# Side-chain changes in an antibody Fv modelled against alkylmercury lyase

The starting design was an antibody Fv that sat on a largely loop-built surface of alkylmercury lyase from Promicromonosporaceae. All structures and outcomes described here were computed by structure prediction, and binding was never measured.

Target sequence, possibly a single domain of the protein: MKVELLVVDACPNEAPARDVLRRVLDRVGVNVPIATVVIADDDQAQRYGFHGSPSFHVDGQDVFPVPGARPGVACRVYPTSAGLRGVPDDEALAAAVAARAAR

Starting design: VH: QVQLVQSGAEVKKPGSSVKVSCKASGGTFSSYIYHWVRQAPGQGLEWMGEILPELGYTDYNQRFKGRVTITADESTSTAYMELSSLRSEDTAVYYCARPKDQRHFRVLAIWGQGTLVTVSS VL: DIVMTQTPLSLSVTPGQPASISCRSSQSLLYNDVFTELHWYLQKPGQSPQLLIYEASNRASGVPDRFSGSGSGTDFTLKISRVEAEDVGVYYCMQGLKVPFTFGQGTKLEIK

Predicted starting complex, target first:
């Protein structure tokens, strides 16, 4: 199981996203390191299927797929109990990661 | 360079609805969050809700309890706010606003000119 | 809802003198130990609000350096080092942390 955190350079949400992802992996019993991928341009974004910073990939696939979203170097927003945010709620990410682990 | 241009002033009767438009010029429309804020005469600012057109995501101030509906039309680069069951206390200037970029979601950097809605019998 | 309290509600200032506006929130506005969702706006007479300061201390583009913001957690301050006639208007703080987003009551600044 490969777990990636995809960000743009100097993303203010990188540290909190890593914290959420580490807590979630511990909760679901996935004991793997988080690989950080820095996306520098739109060509890289297209190759990785990157739809904004931060993104969370398990085995190369975005755990929050958005049909029709365009790849690009941009900030990403997540619906949360506190409205739109730069990182998901722990519960939402845990459910998304657990769904990928059950495959 | 980015501008938000709103529809003109309206005079409405109690119990009716109003739909205010906010046309964005310059740049990509659907990837920004658009906010609606109102200001009653001589009063402060009140946040009404937001939309992210790319995701179809909306959120509302519960104070309005389903009287407000925020929509967007990507083909015309226009956000809309509709307020139903109008009361005299809904008389206000209605503003749309958005952030300057896609990183500072709640920083209302760009504001429309405002739309006066007067509710009177 | 997060309550935003501004003091004073009104200021009368001699041109060239400093001004200071306080904003207190009912909850900490720090998001994920990363940034603070506290923003300042000025509404000049007859105009739409305009952004002055974002995330407590960052000046918006085109805002003169006589404006500064400070504070953290629940206590924030907007300072004008030397008030000018063009600074007349109503100043609002806003929290962007939790829905519904809320504004302070406003502080009206006038020239003496």
């Amino acid at each position: 199981m490969k777990v990636e955190l995809l960000v743009v350079d100097a993303c203010p949400n990188e540290a909190p996203a890593r914290d959420v992802l580490r807590r979630v992996l511990d909760r679901v019993g996935v004991n793997v390191p988080i690989a950080t991928v820095v996306i520098a341009d739109d060509d890289q974004a297209q190759r990785y299927g990157f739809h904004g910073s931060p993104s969370f990939h398990v085995d190369g696939q975005d755990v929050f797929p958005v049909p029709g979203a365009r790849p690009g170097v941009a900030c990403r927003v997540y619906p949360t109990s506190a409205g739109l945010r730069g990182v998901p709620d722990d519960e939402a990410l845990a459910a998304a990661v657990a769904a990928r682990a059950a495959r | 360079q980015v501008q938000l241009v709103q529809s003109g002033a309206e005079v409405k009767k109690p119990g009716s609805s109003v739909k205010v438009s906010c046309k964005a010029s310059g740049g990509t429309f659907s990837s920004y969050i658009y906010h609606w804020v109102r200001q009653a005469p001589g009063q402060g600012l009140e946040w009404m809700g937001e939309i992210l057109p790319e995701l179809g995501y909306t959120d509302y101030n519960q104070r309005f309890k389903g009287r407000v509906t925020i929509t967007a039309d990507e083909s015309t680069s226009t956000a809309y706010m509709e307020l139903s069951s109008l009361r005299s206390e809904d008389t206000a200037v209605y503003y749309c606003a958005r952030p300057k970029d896609q990183r500072h979601f709640r920083v209302l950097a760009i504001w429309g000119q405002g739309t006066l809605v007067t509710v009177s019998s | 809802d997060i309550v935003m309290t501004q003091t004073p509600l009104s200021l009368s200032v001699t041109p060239g003198q400093p001004a200071s506006i306080s904003c207190r929130s009912s909850q900490s506005l720090l998001y994920n130990d990363v940034f603070t969702e506290l923003h300042w706006y000025l509404q000049k007479p007859g105009q739409s609000p305009q952004l002055l300061i974002y995330e407590a201390s960052n000046r918006a583009s085109g805002v003169p350096d006589r404006f500064s913001g400070s504070g953290s957690g629940t206590d924030f301050t907007l300072k004008i080092s030397r008030v000018e006639a063009e600074d007349v208007g109503v100043y609002y703080c806003m929290q962007g942390l939790k829905v519904p987003f809320t504004f302070g009551q406003g502080t009206k600044l006038e020239i003496k």

Binder residues carry H: (heavy chain) or L: (light chain), and target residues have no prefix. Numbering is sequential along each chain and follows no antibody scheme.

The heavy chain gathered H:I33, H:L52 and H:Y57 around target L84, whose backbone formed a hydrogen bond with H:R106. Other CDR-H3 residues reached A10, P12, C75 and V77. The light chain engaged R85 through packing by L:Y31, a salt bridge from L:E37 and hydrogen bonds from the CDR-L3 backbone. Each step was compared with its parent, the best design up to that point.

## Step 1. H:D59->L

The change H:D59->L in CDR-H2 gave a predicted loss and was not kept. The aspartate had only grazed G83, yet the leucine variant could not be placed reliably on the target. So marginal a contact did not explain the result.

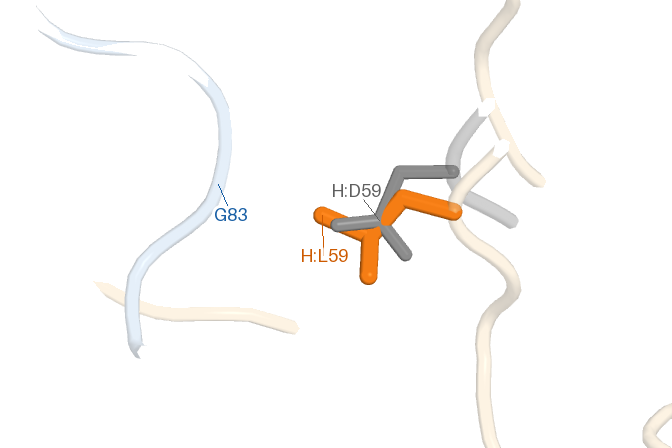
H:D59->L beside target G83, with the old side chain in gray, the new one in orange and the target in blue. The close-ups each come from a single predicted structure, whose polar contacts are dashed; a bond that most other predictions lack is treated as absent in the text.

## Step 2. H:Q102->I

A predicted loss followed H:Q102->I in CDR-H3, and the parent was retained. Glutamine had packed against C75, whereas isoleucine left the binding mode uncertain. Isoleucine branches right next to the backbone, a shape that may have fitted poorly against this target loop.

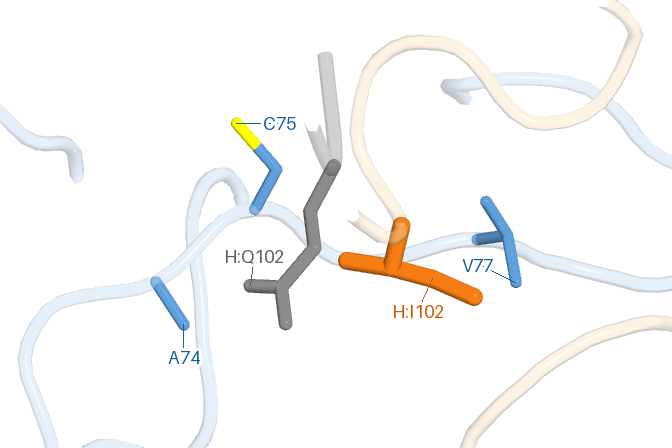
H:Q102->I with target A74, C75 and V77.

## Step 3. H:R103->Y

H:R103->Y, also in CDR-H3, was set aside after a predicted loss. The arginine had hydrogen-bonded to the backbone of A10 while lying against P12 and C75. No dependable complex emerged with tyrosine, whose rigid ring probably could not reproduce the reach of a flexible chain ending in hydrogen-bond donors.

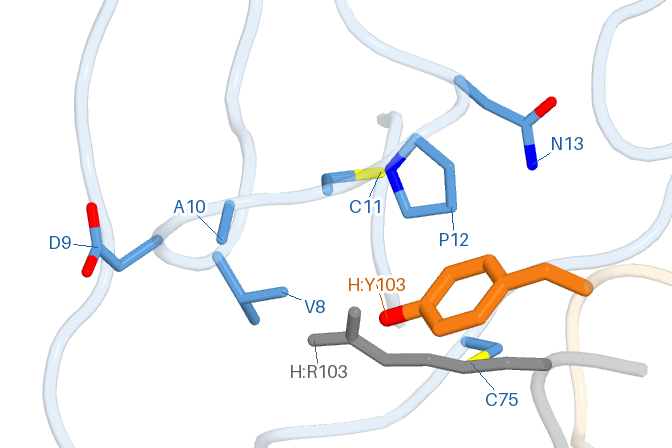
H:R103->Y with target residues V8 to N13 and C75.

## Step 4. H:Q102->R

H:Q102->R produced a predicted gain, and this variant became the parent. Where glutamine had simply rested against C75, arginine formed a hydrogen bond to its backbone. Loops often leave backbone groups available to a partner, and satisfying one may have anchored CDR-H3.

Elsewhere, H:Y57 gained contact with G83 and H:F105 lost contact with G86. Target R85 gave up its salt bridge to L:E37 and its hydrogen bond to the L:G96 backbone, so these interactions appeared dispensable.

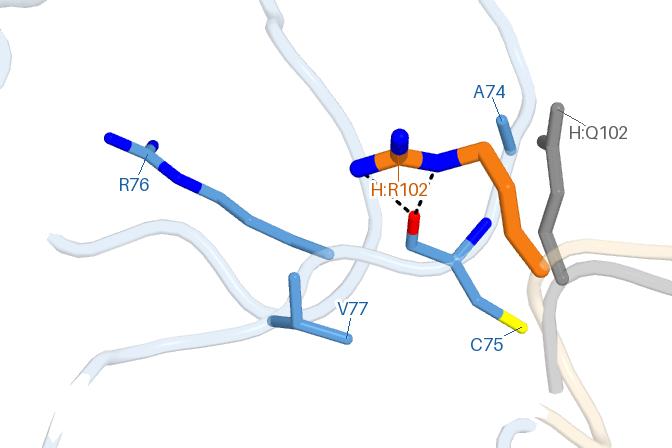
H:Q102->R alongside target A74, C75, R76 and V77.

## Step 5. H:T28->V/H:D59->L/H:F105->H/H:R106->G

The combination H:T28->V/H:D59->L/H:F105->H/H:R106->G caused a large predicted loss and was dropped. In the parent, H:F105 had covered V77, L84 and R85, and H:R106 had both packed against L84 and bonded to its backbone. H:T28 in CDR-H1 had made no lasting contact, and H:D59 had only brushed G83.

The variant had no well-defined position on the target. A smaller, more polar ring at H:105 and removal of the H:106 side chain plausibly loosened the modelled hold around L84. However, H:D59->L had already been unfavorable alone, and the contributions could not be separated.

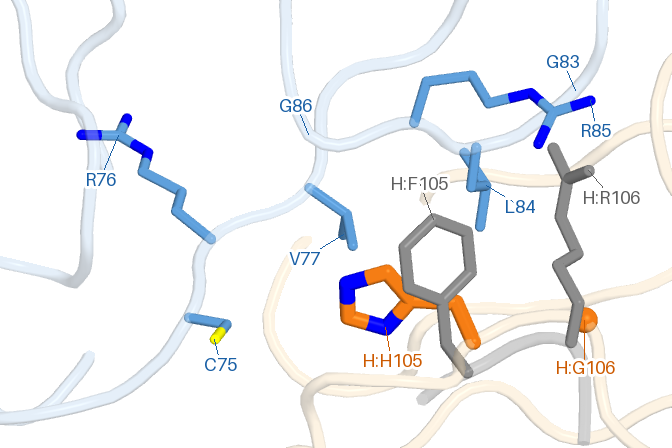
H:F105->H/H:R106->G with target C75 to V77 and G83 to G86.

## Step 6. H:L55->E/H:Y57->H/H:F105->V/H:R106->H

For H:L55->E/H:Y57->H/H:F105->V/H:R106->H, the predicted loss was large, and the parent stood. In CDR-H2, H:L55 had touched V66 and H:Y57 had lain across P79, G83 and L84, while the CDR-H3 pair had engaged V77, L84 and R85. The new complex was too uncertain to assign contacts. Charged, more polar or shorter side chains may have matched this mostly nonpolar patch poorly, although no single change could be blamed.

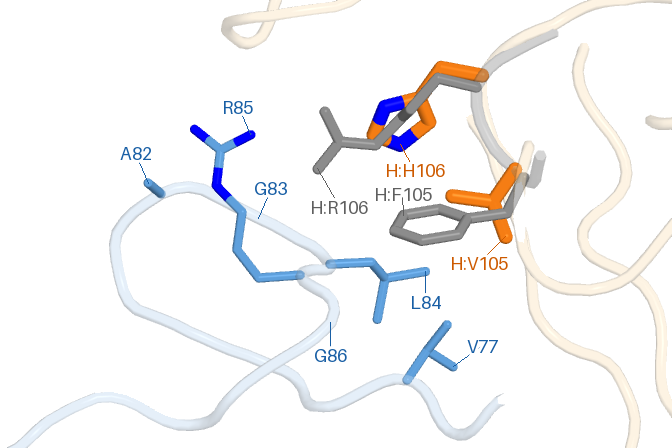
H:F105->V/H:R106->H, superimposed on the parent's pose, with target V77 and A82 to G86.

## Step 7. L:N32->Y

In CDR-L1, L:N32->Y brought a predicted gain and was carried forward. Asparagine had contacted only P16, in a target helix. Tyrosine kept that contact, extended to R85 and V87, and hydrogen-bonded to R85. Its ring and hydroxyl apparently helped span the gap between helix and loop in this parent.

Nearby, L:Y31 gained packing and a hydrogen bond with N13, and L:V34 met P12. The contact between H:Y57 and G83 disappeared.

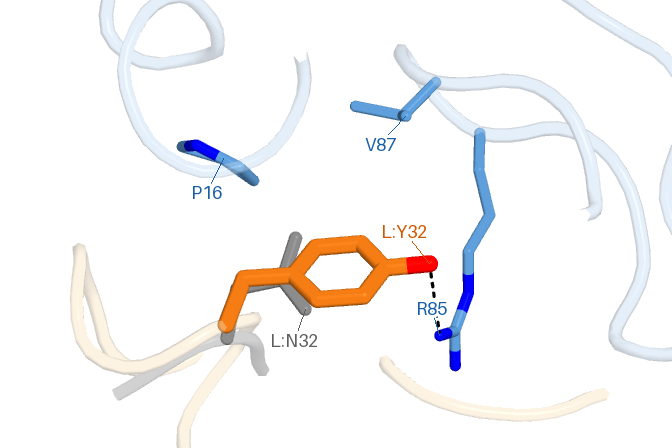
L:N32->Y with target P16, R85 and V87.

## Step 8. L:F35->L

L:F35->L, in the same loop, resulted in a predicted loss, so phenylalanine stayed. Its ring had rested on P12, but leucine made no persistent contact with the target. L:Y31 also stopped packing against N13 and L:Y32 let go of R85, although H:Y57 regained G83. Aromatic faces pair well with proline rings, and this pairing may have helped position the rest of CDR-L1.

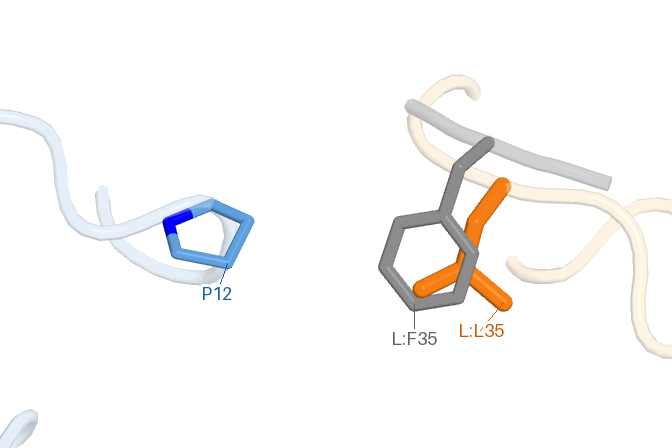
L:F35->L next to target P12.

## Step 9. H:R102->I

A large predicted loss accompanied H:R102->I, and the parent was unchanged. Arginine had supplied the hydrogen bond to the C75 backbone, and with isoleucine the Fv found no trustworthy placement. Isoleucine had now fared worse than both arginine and glutamine. Since glutamine had lacked that bond too, the shape of isoleucine probably contributed.

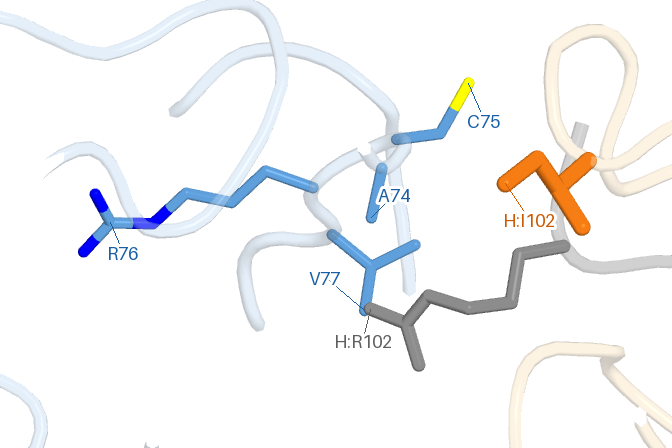
H:R102->I with target A74, C75, R76 and V77.

## Step 10. L:K98->V

The CDR-L3 change L:K98->V led to a large predicted loss and was discarded. Lysine had made only glancing contact with A82, and the variant's orientation on the target was unresolved. The contacts did not account for an effect of this size, though an altered loop conformation was one possibility.

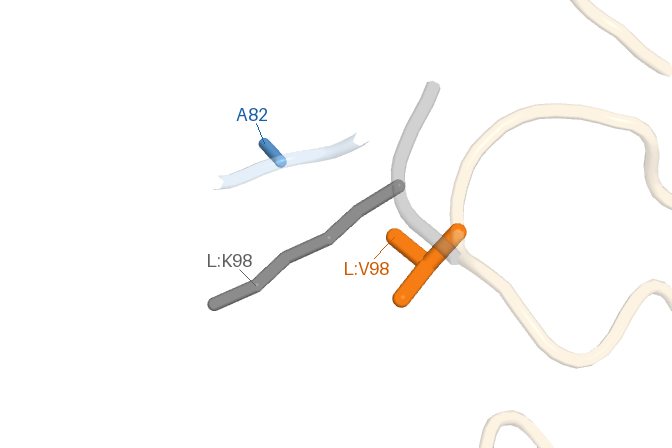
L:K98->V near target A82.

## Step 11. H:Y32->S

With H:Y32->S in CDR-H1 came a predicted gain and a new parent. Neither tyrosine nor serine contacted the target consistently, so the effect was presumably indirect, perhaps through extra room for neighboring loops.

Both H:L52 and H:R102 gained packing against V77. On the light chain, L:F35 reached N13, while L:Y31 lost its interactions with N13 and a hydrogen bond to the G86 backbone.

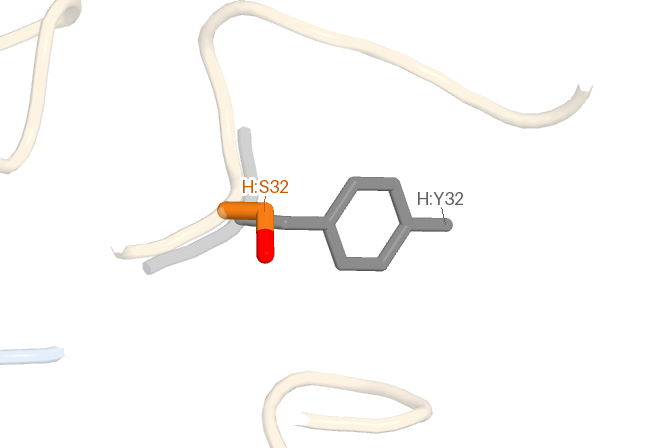
H:Y32->S, with no target residue near enough to be drawn.

## Step 12. H:R102->K/H:F105->K/L:Y32->F/L:K98->Y

Together, H:R102->K/H:F105->K/L:Y32->F/L:K98->Y gave a large predicted loss, and none was adopted. H:R102 had engaged the C75 backbone and V77, and H:F105 had lain against V77, L84 and R85. L:Y32 had contacted P16 and V87, while L:K98 had skimmed A82 and R85.

No credible arrangement was obtained for the variant. Lysine at H:105 would have put a positive charge beside nonpolar side chains and R85, a possible cost that this step did not isolate.

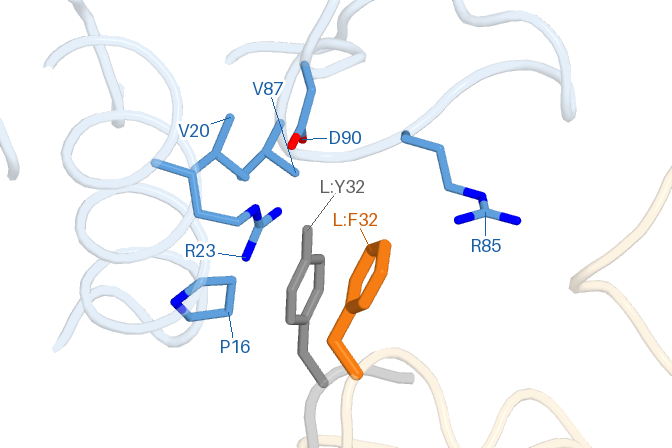
L:Y32->F, overlaid on the parent's pose, with target P16, V20, R23, R85, V87 and D90.

## Step 13. H:F105->P

H:F105->P registered a predicted loss, leaving the parent in place. Proline kept the contact with V77 but did not reach L84 or R85 as phenylalanine had. H:L52 also lost V77, and L:V99 lost its packing against G83 and its backbone-to-backbone hydrogen bond with A82. A restored salt bridge from L:E37 to R85 and closer contact between L:K98 and A82 apparently did not make up the difference in this parent.

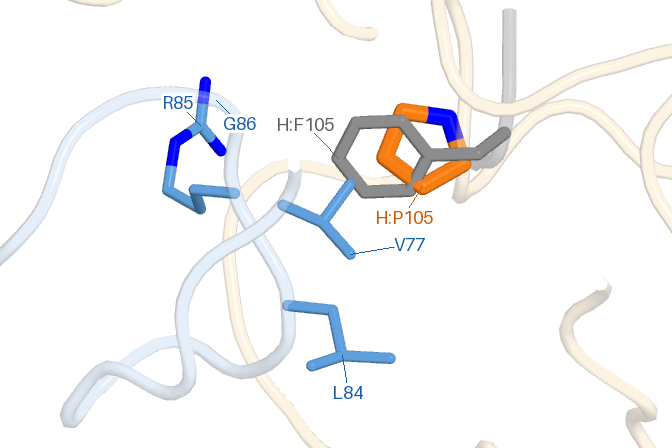
H:F105->P with target V77, L84, R85 and G86.

## Step 14. L:Y32->N

The reversion L:Y32->N left the prediction essentially level, and the parent kept its tyrosine. Asparagine held on to P16 but not V87, and the backbone hydrogen bond between L:V99 and A82 was lost. By this stage tyrosine no longer engaged R85 as it had in step 7, which may explain why its earlier advantage had faded.

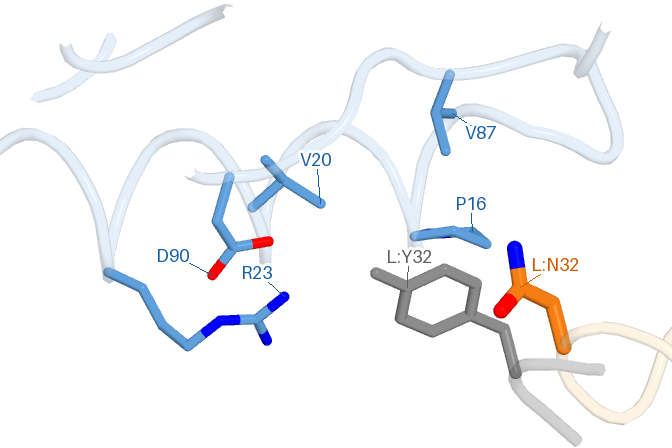
L:Y32->N with target P16, V20, R23, V87 and D90.

## Step 15. H:R102->L/H:F105->P/L:L97->D/L:V99->Y

The set H:R102->L/H:F105->P/L:L97->D/L:V99->Y yielded a predicted gain and was kept. Leucine at H:102 gave up the hydrogen bond to C75 but packed along C75, R76 and V77. Unlike isoleucine, it branches away from the backbone, which may have let it fit. H:P105 again touched only V77.

In CDR-L3, the backbone hydrogen bond from L:L97 to R85 was lost, and the aspartate made no stable contact. L:Y99 lay against A82 and G83, where valine had bonded to the A82 backbone and touched G83. Elsewhere, H:R106 gained a hydrogen bond to the A82 backbone, H:E54 met V66 and H:R103 packed against P12, while H:L52 left V77 and L:Y32 left P16.

No single change could be credited. Proline had been unfavorable alone, so its companions either outweighed or removed its cost.

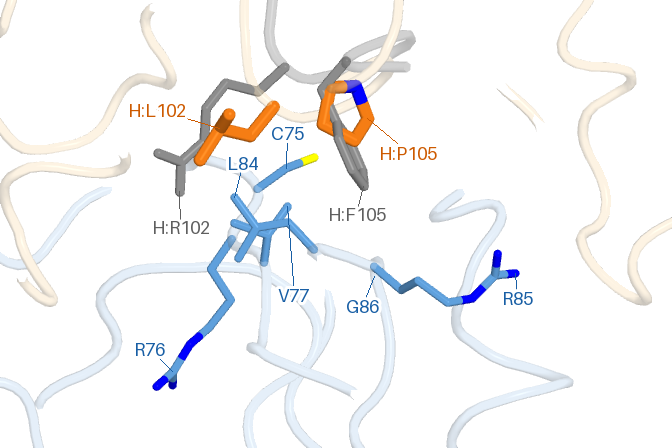
H:R102->L/H:F105->P with target C75 to V77 and L84 to G86.

## The final design and what the target favored

The variant from step 15 ranked highest, with a large predicted gain over the start and a confidently modelled interface. It differed from the start by H:Y32->S/H:Q102->L/H:F105->P/L:N32->Y/L:L97->D/L:V99->Y.

Final design: VH: QVQLVQSGAEVKKPGSSVKVSCKASGGTFSSSIYHWVRQAPGQGLEWMGEILPELGYTDYNQRFKGRVTITADESTSTAYMELSSLRSEDTAVYYCARPKDLRHPRVLAIWGQGTLVTVSS VL: DIVMTQTPLSLSVTPGQPASISCRSSQSLLYYDVFTELHWYLQKPGQSPQLLIYEASNRASGVPDRFSGSGSGTDFTLKISRVEAEDVGVYYCMQGDKYPFTFGQGTKLEIK

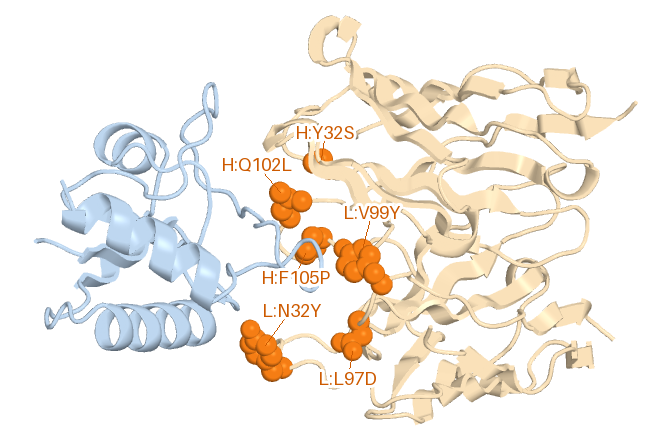
The whole final complex, with the target in pale blue, the binder in pale orange and side chains that differ from the start as orange spheres.

The predictions favored nonpolar cover for the target's loops, combined with hydrogen bonds to their backbone. H:I33, H:L52 and H:Y57 surrounded L84, and H:L55 covered V66 and P79. Long hydrogen-bond donors suited H:103 and H:106, where arginines reached A10 and the A82 and L84 backbone, respectively, despite the like charge of R85 near H:R106. Along C75 to V77, H:102 was best served by arginine or, with accompanying changes, leucine. Phenylalanine was preferred to proline at H:105 when compared directly.

On the light chain, the favored design placed aromatic rings against P12 (L:F35), A82 and G83 (L:Y99), and A82 and R85 (L:Y31), with acidic L:D33 forming a salt bridge to R85. Tyrosine at L:32 helped in one parent but was dispensable in another. Outside the direct contacts, serine was favored over tyrosine at H:32.

The predictions argued against isoleucine at H:102, tyrosine at H:103, leucine at L:35, and the combinations that replaced H:F105 and H:R106 together. They also disfavored the aliphatic replacements tried for H:D59 and L:K98, even though those charged residues scarcely met the target.